# Designing a minibinder for a peptidase A2 domain-containing protein

The target was a peptidase A2 domain-containing protein from unclassified Lachnospiraceae.

Target sequence: MYSTSIKQNRCRVECIIVAEDIAVENFVVDTGAMYTCCNYLLVNDKLDETSLKDCETNCIGGLIEGDKVRFYKYALKQFTIGNIDLGEQSIWITFDQRVTDIILGMDILRQIMMIINPYNQQVHFCRNYIDYRTNFEPLLCEYN

Starting minibinder: MRRLKEEFEVELKGVKGRPLYFEIEIFKLPDGDKYLVIVNVKLSKDDPNYYFIFIFPVKDPDDDLEEILEEILFFFLS

Backbone model:
């Protein structure tokens, strides 16, 4: 179980991303986003867009007003949310330098359990239902 | 315990969304005049699993329920 708080109406989580190198970044949790996405510089600043020509691609709206941005599906060796190792994952990367957002979307969020208390601004992540029952559920009687 | 079921359509950035299925459980806490409202969010109607759990300690769940649901929808739409 990993716990954090909502600050300034944003839930930020420390993630470990393993590609060619290891990166540690704060992702903004966005349940309104279907895709986990960032700029290519986060995973490998030496990537050439042409090297991804055969990768799955999509245009994603909502990041730049009035425009859609091209993203490429990029394989990671590991994606970790706090202390929760999710193993191999794919994320969506762009070469459009207007995109500075680092978003944790539903493609990854649907693989874990997220417990939100808006009253005390607490957020808890559980790897699965066993983690929830073991580490969170016993706290419900004390929850205020 | 009281159980309610609700359905909301959520549009995810640039993609027409899927409905989200809410199962709402209301428990009276042993401390008297407090209730715990637990909103379990499922990705399909018959899914045995839920992915988001919202927890609201409230004094009057009947008066607060609509505001609770609006706050949850805002969380998904923001």
């Amino acid at each position: 179980m990993y716990s954090t708080s909502i600050k300034q109406n944003r839930c930020r989580v420390e993630c470990i991303i393993v590609a060619e190198d290891i990166a540690v970044e704060n992702f903004v949790v966005d349940t309104g986003a279907m895709y986990t996405c960032c700029n290519y510089l986060l995973v490998n600043d030496k990537l050439d867009e042409t090297s991804l020509k055969d990768c799955e691609t999509n245009c994603i709206g909502g990041l730049i007003e009035g425009d859609k941005v091209r993203f490429y599906k990029y394989a990671l060796k590991q994606f970790t949310i706090g202390n929760i190792d999710l193993g191999e994952q794919s994320i969506w990367i762009t070469f459009d330098q207007r995109v500075t957002d680092i978003i944790l979307g539903m493609d990854i969020l649907r693989q874990i359990m997220m417990i939100i208390n808006p009253y005390n601004q607490q957020v808890h992540f559980c790897r699965n239902y066993i983690d929830y029952r073991t580490n969170f559920e016993p706290l419900l009687c004390e929850y205020n | 315990m009281r159980r309610l079921k609700e359905e909301f359509e959520v549009e995810l950035k640039g993609v027409k969304g899927r409905p989200l299925y809410f199962e709402i459980e209301i428990f009276k806490l042993p401390d008297g005049d407090k209730y715990l409202v637990i909103v379990n969010v499922k990705l399909s109607k018959d899914d045995p699993n839920y992915y988001f759990i919202f927890i609201f300690p409230v004094k009057d769940p009947d008066d607060d329920l609509e505001e609770i649901l609006e706050e949850i929808l805002f969380f998904f739409l923001s």

Every structure and binding outcome that follows was computed, not measured.

## The binder's strands and tail

We first examined L36->I/F56->Y, in the binder's third and fourth strands. Predicted binding was essentially unaffected. Neither version settled into a credible pose on the target, and the starting design remained the running best.

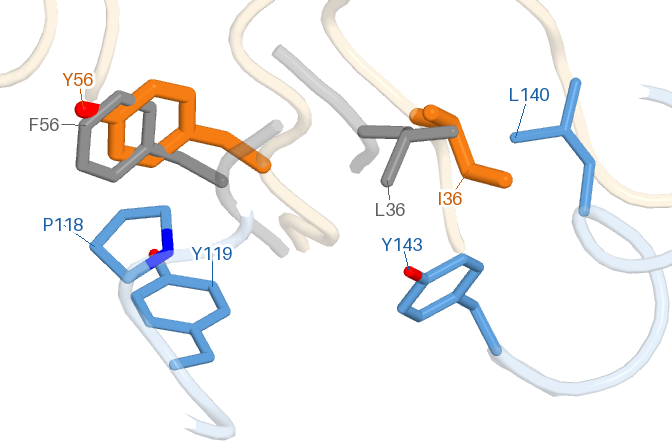
F56->Y and L36->I near target P118, Y119, L140 and Y143, with old side chains gray, new ones orange and target residues blue. These views use one predicted model apiece and draw its polar contacts as dashes; a bond that most other predictions lack is treated as absent in the text.

Versus the running best, L12->V/F54->Y was probably the weaker binder. It shortened a side chain in the first strand and added a hydroxyl in the fourth, but the placement stayed too uncertain to explain the decline.

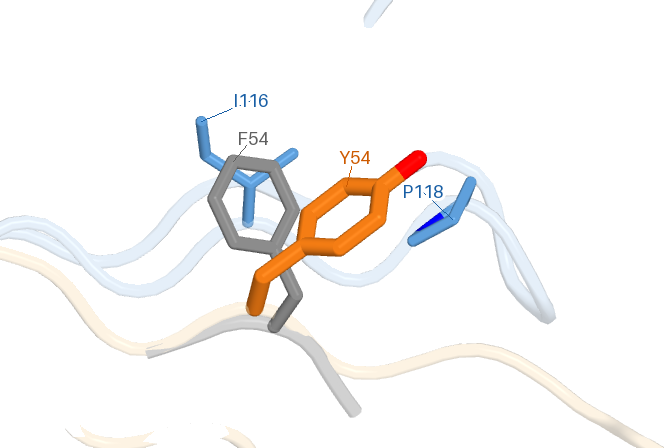
F54->Y near target I116 and P118.

Our calculations indicated that K13->Q/F76->Y disfavored complex formation. Removing a first-strand charge and making the tail loop more polar left the pose unresolved.

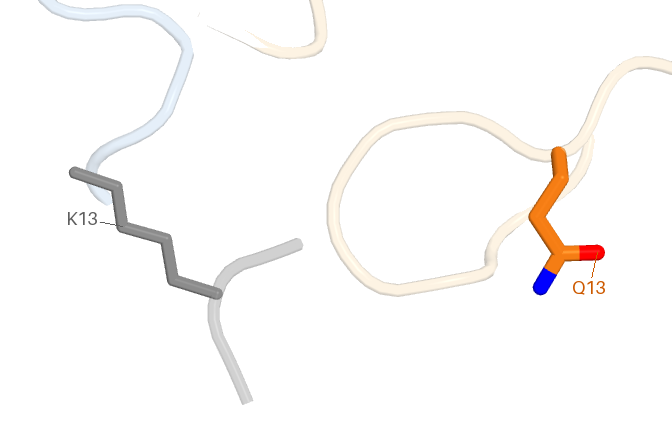
K13->Q, with the old binder overlaid on the new pose and no target residue near enough to draw.

The K34->A/F56->G candidate, set against the running best, was predicted to bind more weakly. Glycine generally destabilizes strands, which may have mattered at position 56, though there were no reliable contacts to consult.

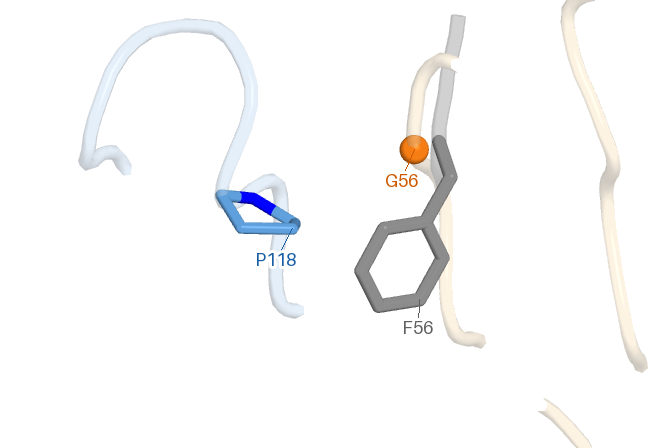
F56->G near target P118.

Next came F54->M/F76->P, which diminished modelled binding. The fourth strand and the tail each gave up an aromatic ring, and no dependable pose emerged.

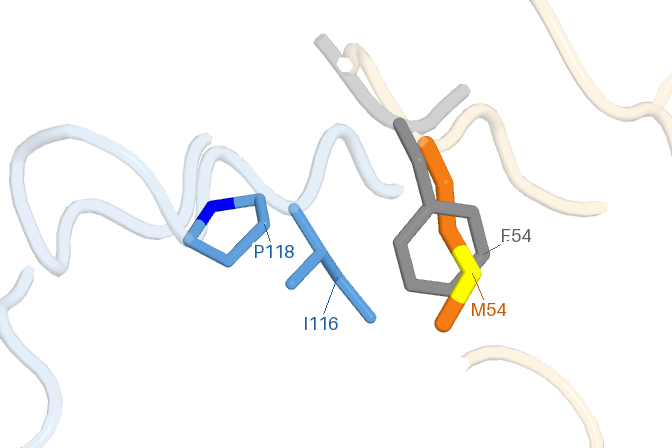
F54->M near target I116 and P118.

L36->I/I53->F/F76->Y was likewise expected to be weaker than the running best. It put a ring into the fourth strand at position 53, again without a trustworthy placement to interpret.

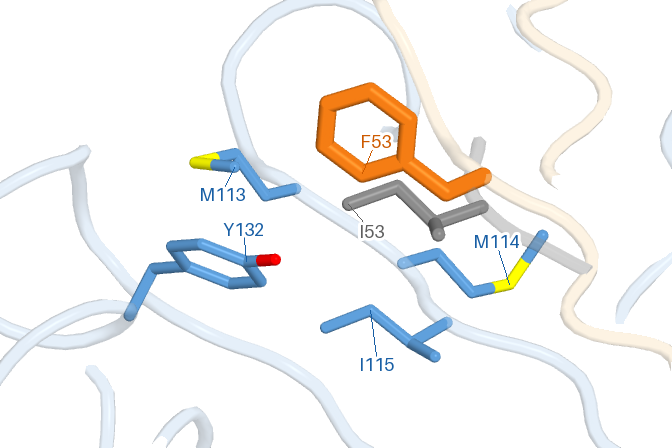
I53->F near target M113, M114, I115 and Y132.

The calculations indicated that P57->I/F76->L favored complex formation, and a defined pose appeared. Binder I57 lay against target Y143, while L76 rested on target T31 and hydrogen-bonded to it through the binder's backbone. Proline lacks a backbone amide hydrogen and fits strands poorly, so isoleucine plausibly helped, although the two substitutions were not separated. This candidate became the running best.

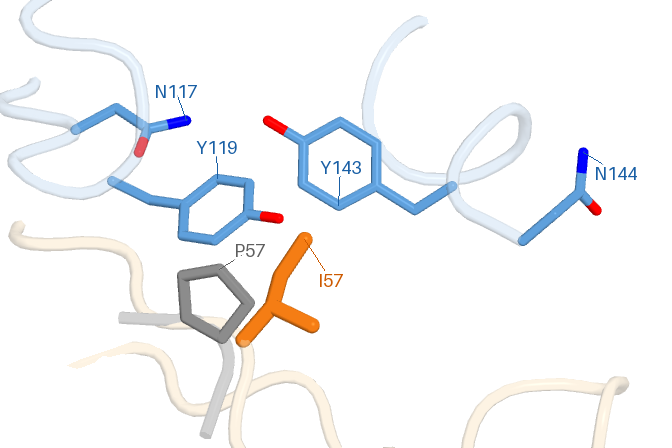
P57->I near target N117, Y119, Y143 and N144.

## Around target R110 and M114

K13->E/Y51->L, set against that new running best, was a far stronger binder by prediction. Binder K13 had touched target G32, whereas E13 lay against target M34 and M106 and formed a salt bridge with R110. L51 kept the tyrosine's packing on R110 and its backbone pairing with target M114, and binder F75 gained a backbone hydrogen bond to target T31. Charge complementarity, a less bulky residue 51, or both could have been responsible. Both substitutions were carried forward.

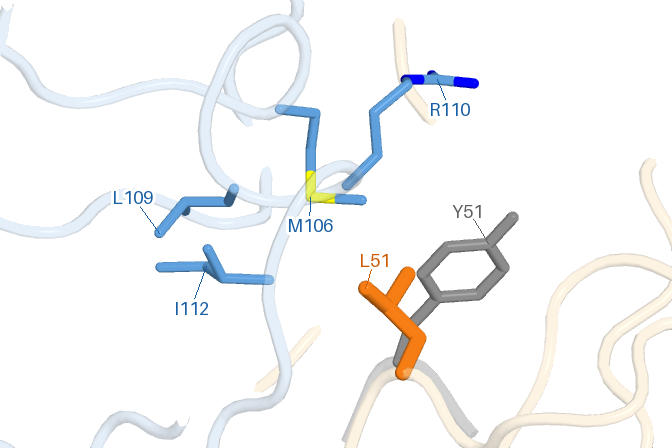
Y51->L near target M106, L109, R110 and I112.

We then examined G32->T/N49->E, both in binder loops, and computed binding was diminished. Binder position 32 made no lasting contact in either form, and E49 leaned on target Y129 as N49 had. Farther away, binder E13 lost target M34 and its salt bridge to R110, suggesting an indirect effect. The candidate was set aside.

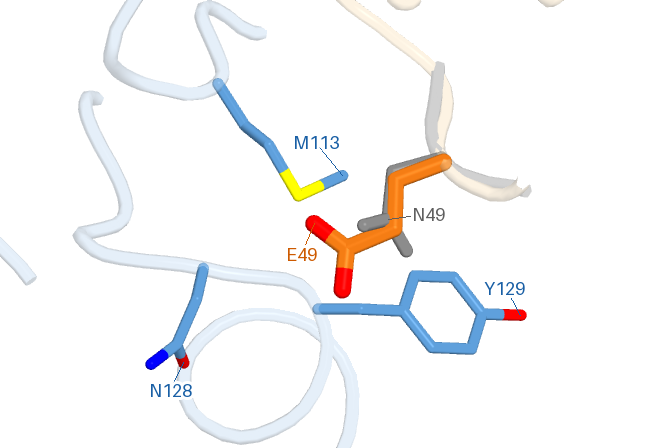
N49->E near target M113, N128 and Y129.

Versus the running best, L12->F/F52->L/F75->L was probably much the weaker binder, and the pose became unreliable. Binder L12 had only grazed target T31. F52, however, had reached target T31, M106, M114 and I116, and F75, in the helix, had also covered M114 and I116. Leucines may have been too small to fill this largely hydrophobic patch, though the added ring at position 12 could also have interfered.

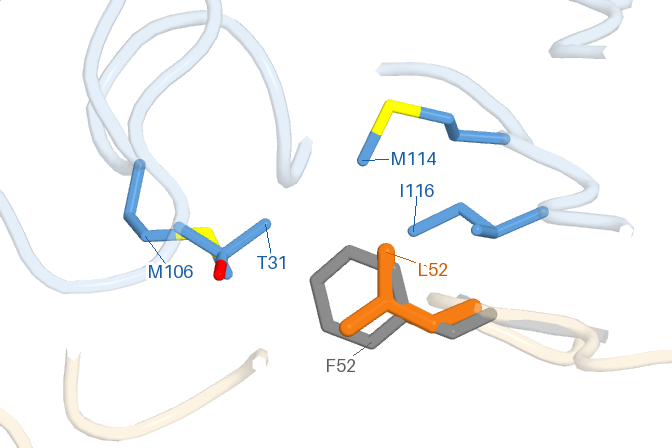
F52->L near target T31, M106, M114 and I116.

Our calculations indicated that L51->F/F56->Y strongly disfavored complex formation. Binder F51 still met target R110 and M114, and Y56 still met target P118, but binder E13 lost its M34 contact and its salt bridge. As with the earlier tyrosine, a ring at position 51 coincided with the absence of that bridge. It may have crowded the region, although F56->Y could not be excluded as a cause.

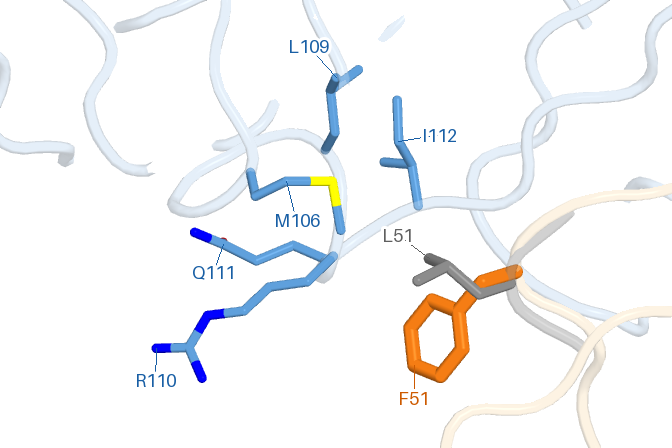
L51->F near target M106, L109, R110, Q111 and I112.

The R18->I/P30->M/L51->E candidate was a weaker predicted binder than the running best. It removed a like-charge encounter between binder R18 and target R110, and E51 kept the leucine's contacts without forming a salt bridge. Meanwhile, M30 gave up the proline's contact with target N144, binder I55 left target N117, and the E13 bridge broke. New packing by binder L12 and E13 on target residues 32 to 34 apparently did not compensate.

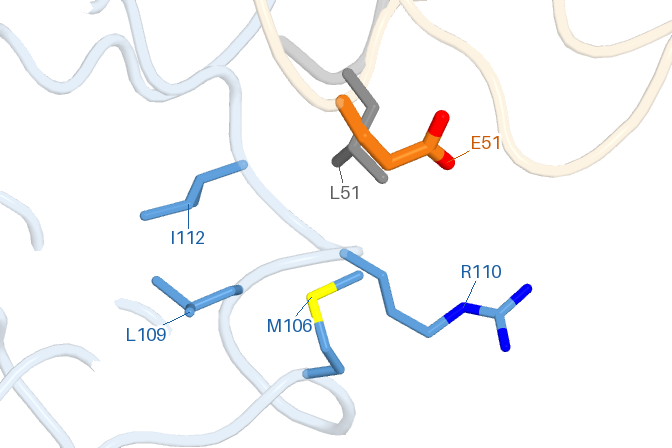
L51->E near target M106, L109, R110 and I112.

With L51->V/I53->L/L76->A, modelled binding was sharply diminished and no credible pose remained. Binder I53 had paired its backbone with target M114 and I116 while packing against I115 and Y132, and leucine is less inclined to form strands. Alanine also removed most of the side chain with which binder L76 had touched target T31. Either change, or the shorter valine at 51, might have contributed.

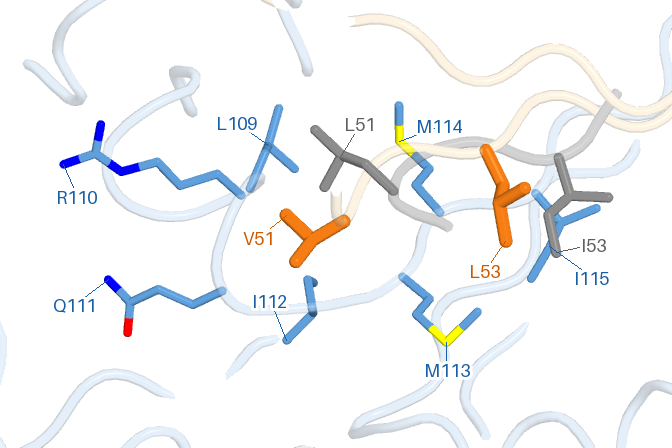
I53->L and L51->V near the target stretch from L109 to I115.

L12->E/E13->Y was probably weaker than the running best. Binder position 12 lost its faint touch on target T31. Y13 lay against target G32 and M34, giving up M106 and the salt bridge to R110. Moving the acid one place along the strand did not restore that pairing, presumably because neighboring strand residues face opposite ways.

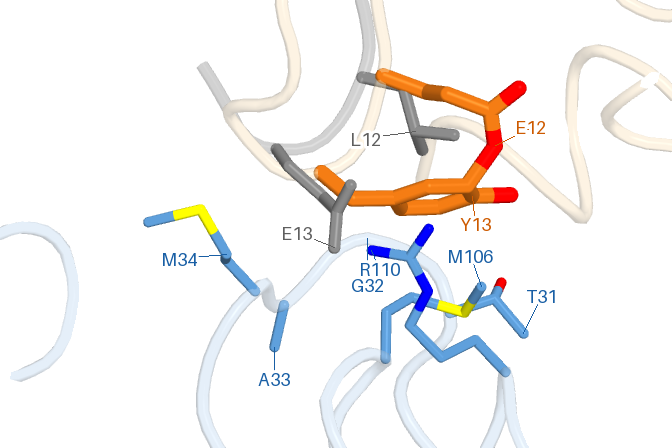
E13->Y and L12->E near target T31, G32, A33, M34, M106 and R110.

The calculations indicated that K5->V/L51->N/L77->P favored complex formation. Binder N51 retained the backbone pairing with target M114 and replaced packing on R110 with a hydrogen bond to its backbone, a job well suited to a short amide. P77 reached target T31 and G32, where the leucine had made no stable contact, while position 5 stayed off the interface. Binder L36, L43 and F75 gained packing on target Y143, M106 and T31, respectively.

Binder L76 lost its hydrogen bond to target T31, and E13 lost both M34 and the salt bridge. That bridge was therefore dispensable here, a warning against blaming earlier declines on its loss alone. All three substitutions entered the running best.

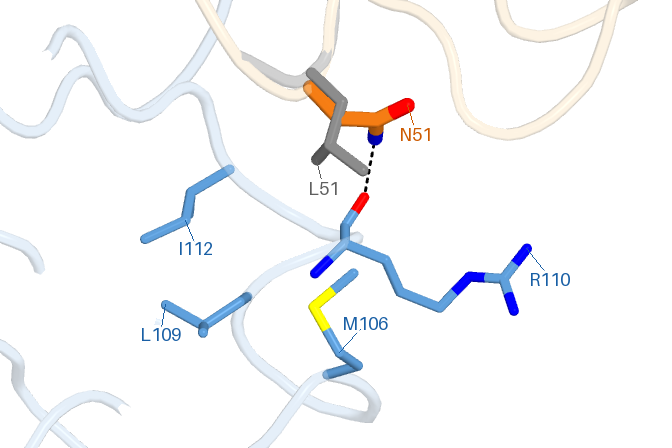
L51->N near target M106, L109, R110 and I112.

## The target's C-terminal end

Set against the running best, R2->E/I57->H was predicted to bind more weakly. Binder R2 had hydrogen-bonded to target N144, which E2 scarcely reached. An acid may have been poorly suited to the neighborhood of the chain's terminal carboxylate. H57 kept the packing on target Y143 and added a hydrogen bond to its backbone, and binder I55 gained contact with Y143 as L29 lost it. The new hydrogen bond was evidently not enough, and the candidate was dropped.

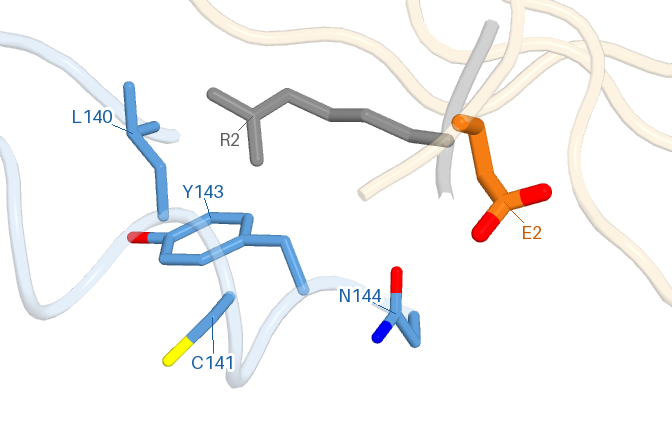
R2->E near target L140, C141, Y143 and N144.

We examined F27->Y/G32->T, in the binder's second strand and a nearby loop, and predicted binding was enhanced. Neither position held a target contact before or after. Elsewhere, binder R2 gained a hydrogen bond to the backbone of target L140, and F56 left target P118. The contacts offered little explanation, and since G32->T had also appeared in a weaker candidate, it could not be credited alone. Both substitutions were kept.

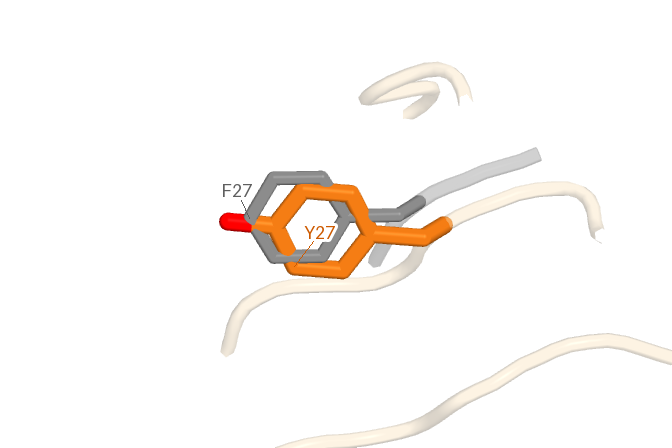
F27->Y, with no target residue near enough to draw.

## The interface as a whole

That candidate was the best overall, with a confident pose and far stronger predicted binding than the start. It carried K5->V/K13->E/F27->Y/G32->T/Y51->N/P57->I/F76->L/L77->P.

Final sequence: MRRLVEEFEVELEGVKGRPLYFEIEIYKLPDTDKYLVIVNVKLSKDDPNYNFIFIFIVKDPDDDLEEILEEILFFLPS

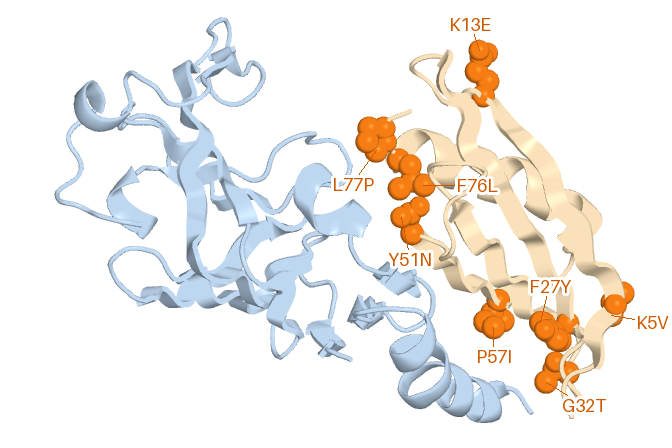
The final complex, with the target pale blue, the binder pale orange and side chains that differ from the start as orange spheres.

The predictions favored a binder strand pairing with the backbone of target M114 and I116, through binder positions 51, 53 and 55. Along it, they favored a small amide at 51 for the backbone of target R110, a phenylalanine at 52 against target T31, M106 and M114, and another at 54 against I116. Isoleucines at 53, 55 and 57 covered target I115, Y132, F136, Y119 and Y143.

On one flank, the preferred design laid nonpolar F75, L76 and P77 against target T31, with P77 also reaching G32. On the other, binder R2 hydrogen-bonded to target L140 and N144, supported by packing from binder L29, P30, L36 and I38 on the target's C-terminal end. A salt bridge to target R110 was optional.

Because substitutions were always tested together, the warnings remained tentative. The predictions leaned against rings at binder position 51, smaller side chains at 52 and 75, replacing isoleucine at 53, proline at 57, and an acid at position 2.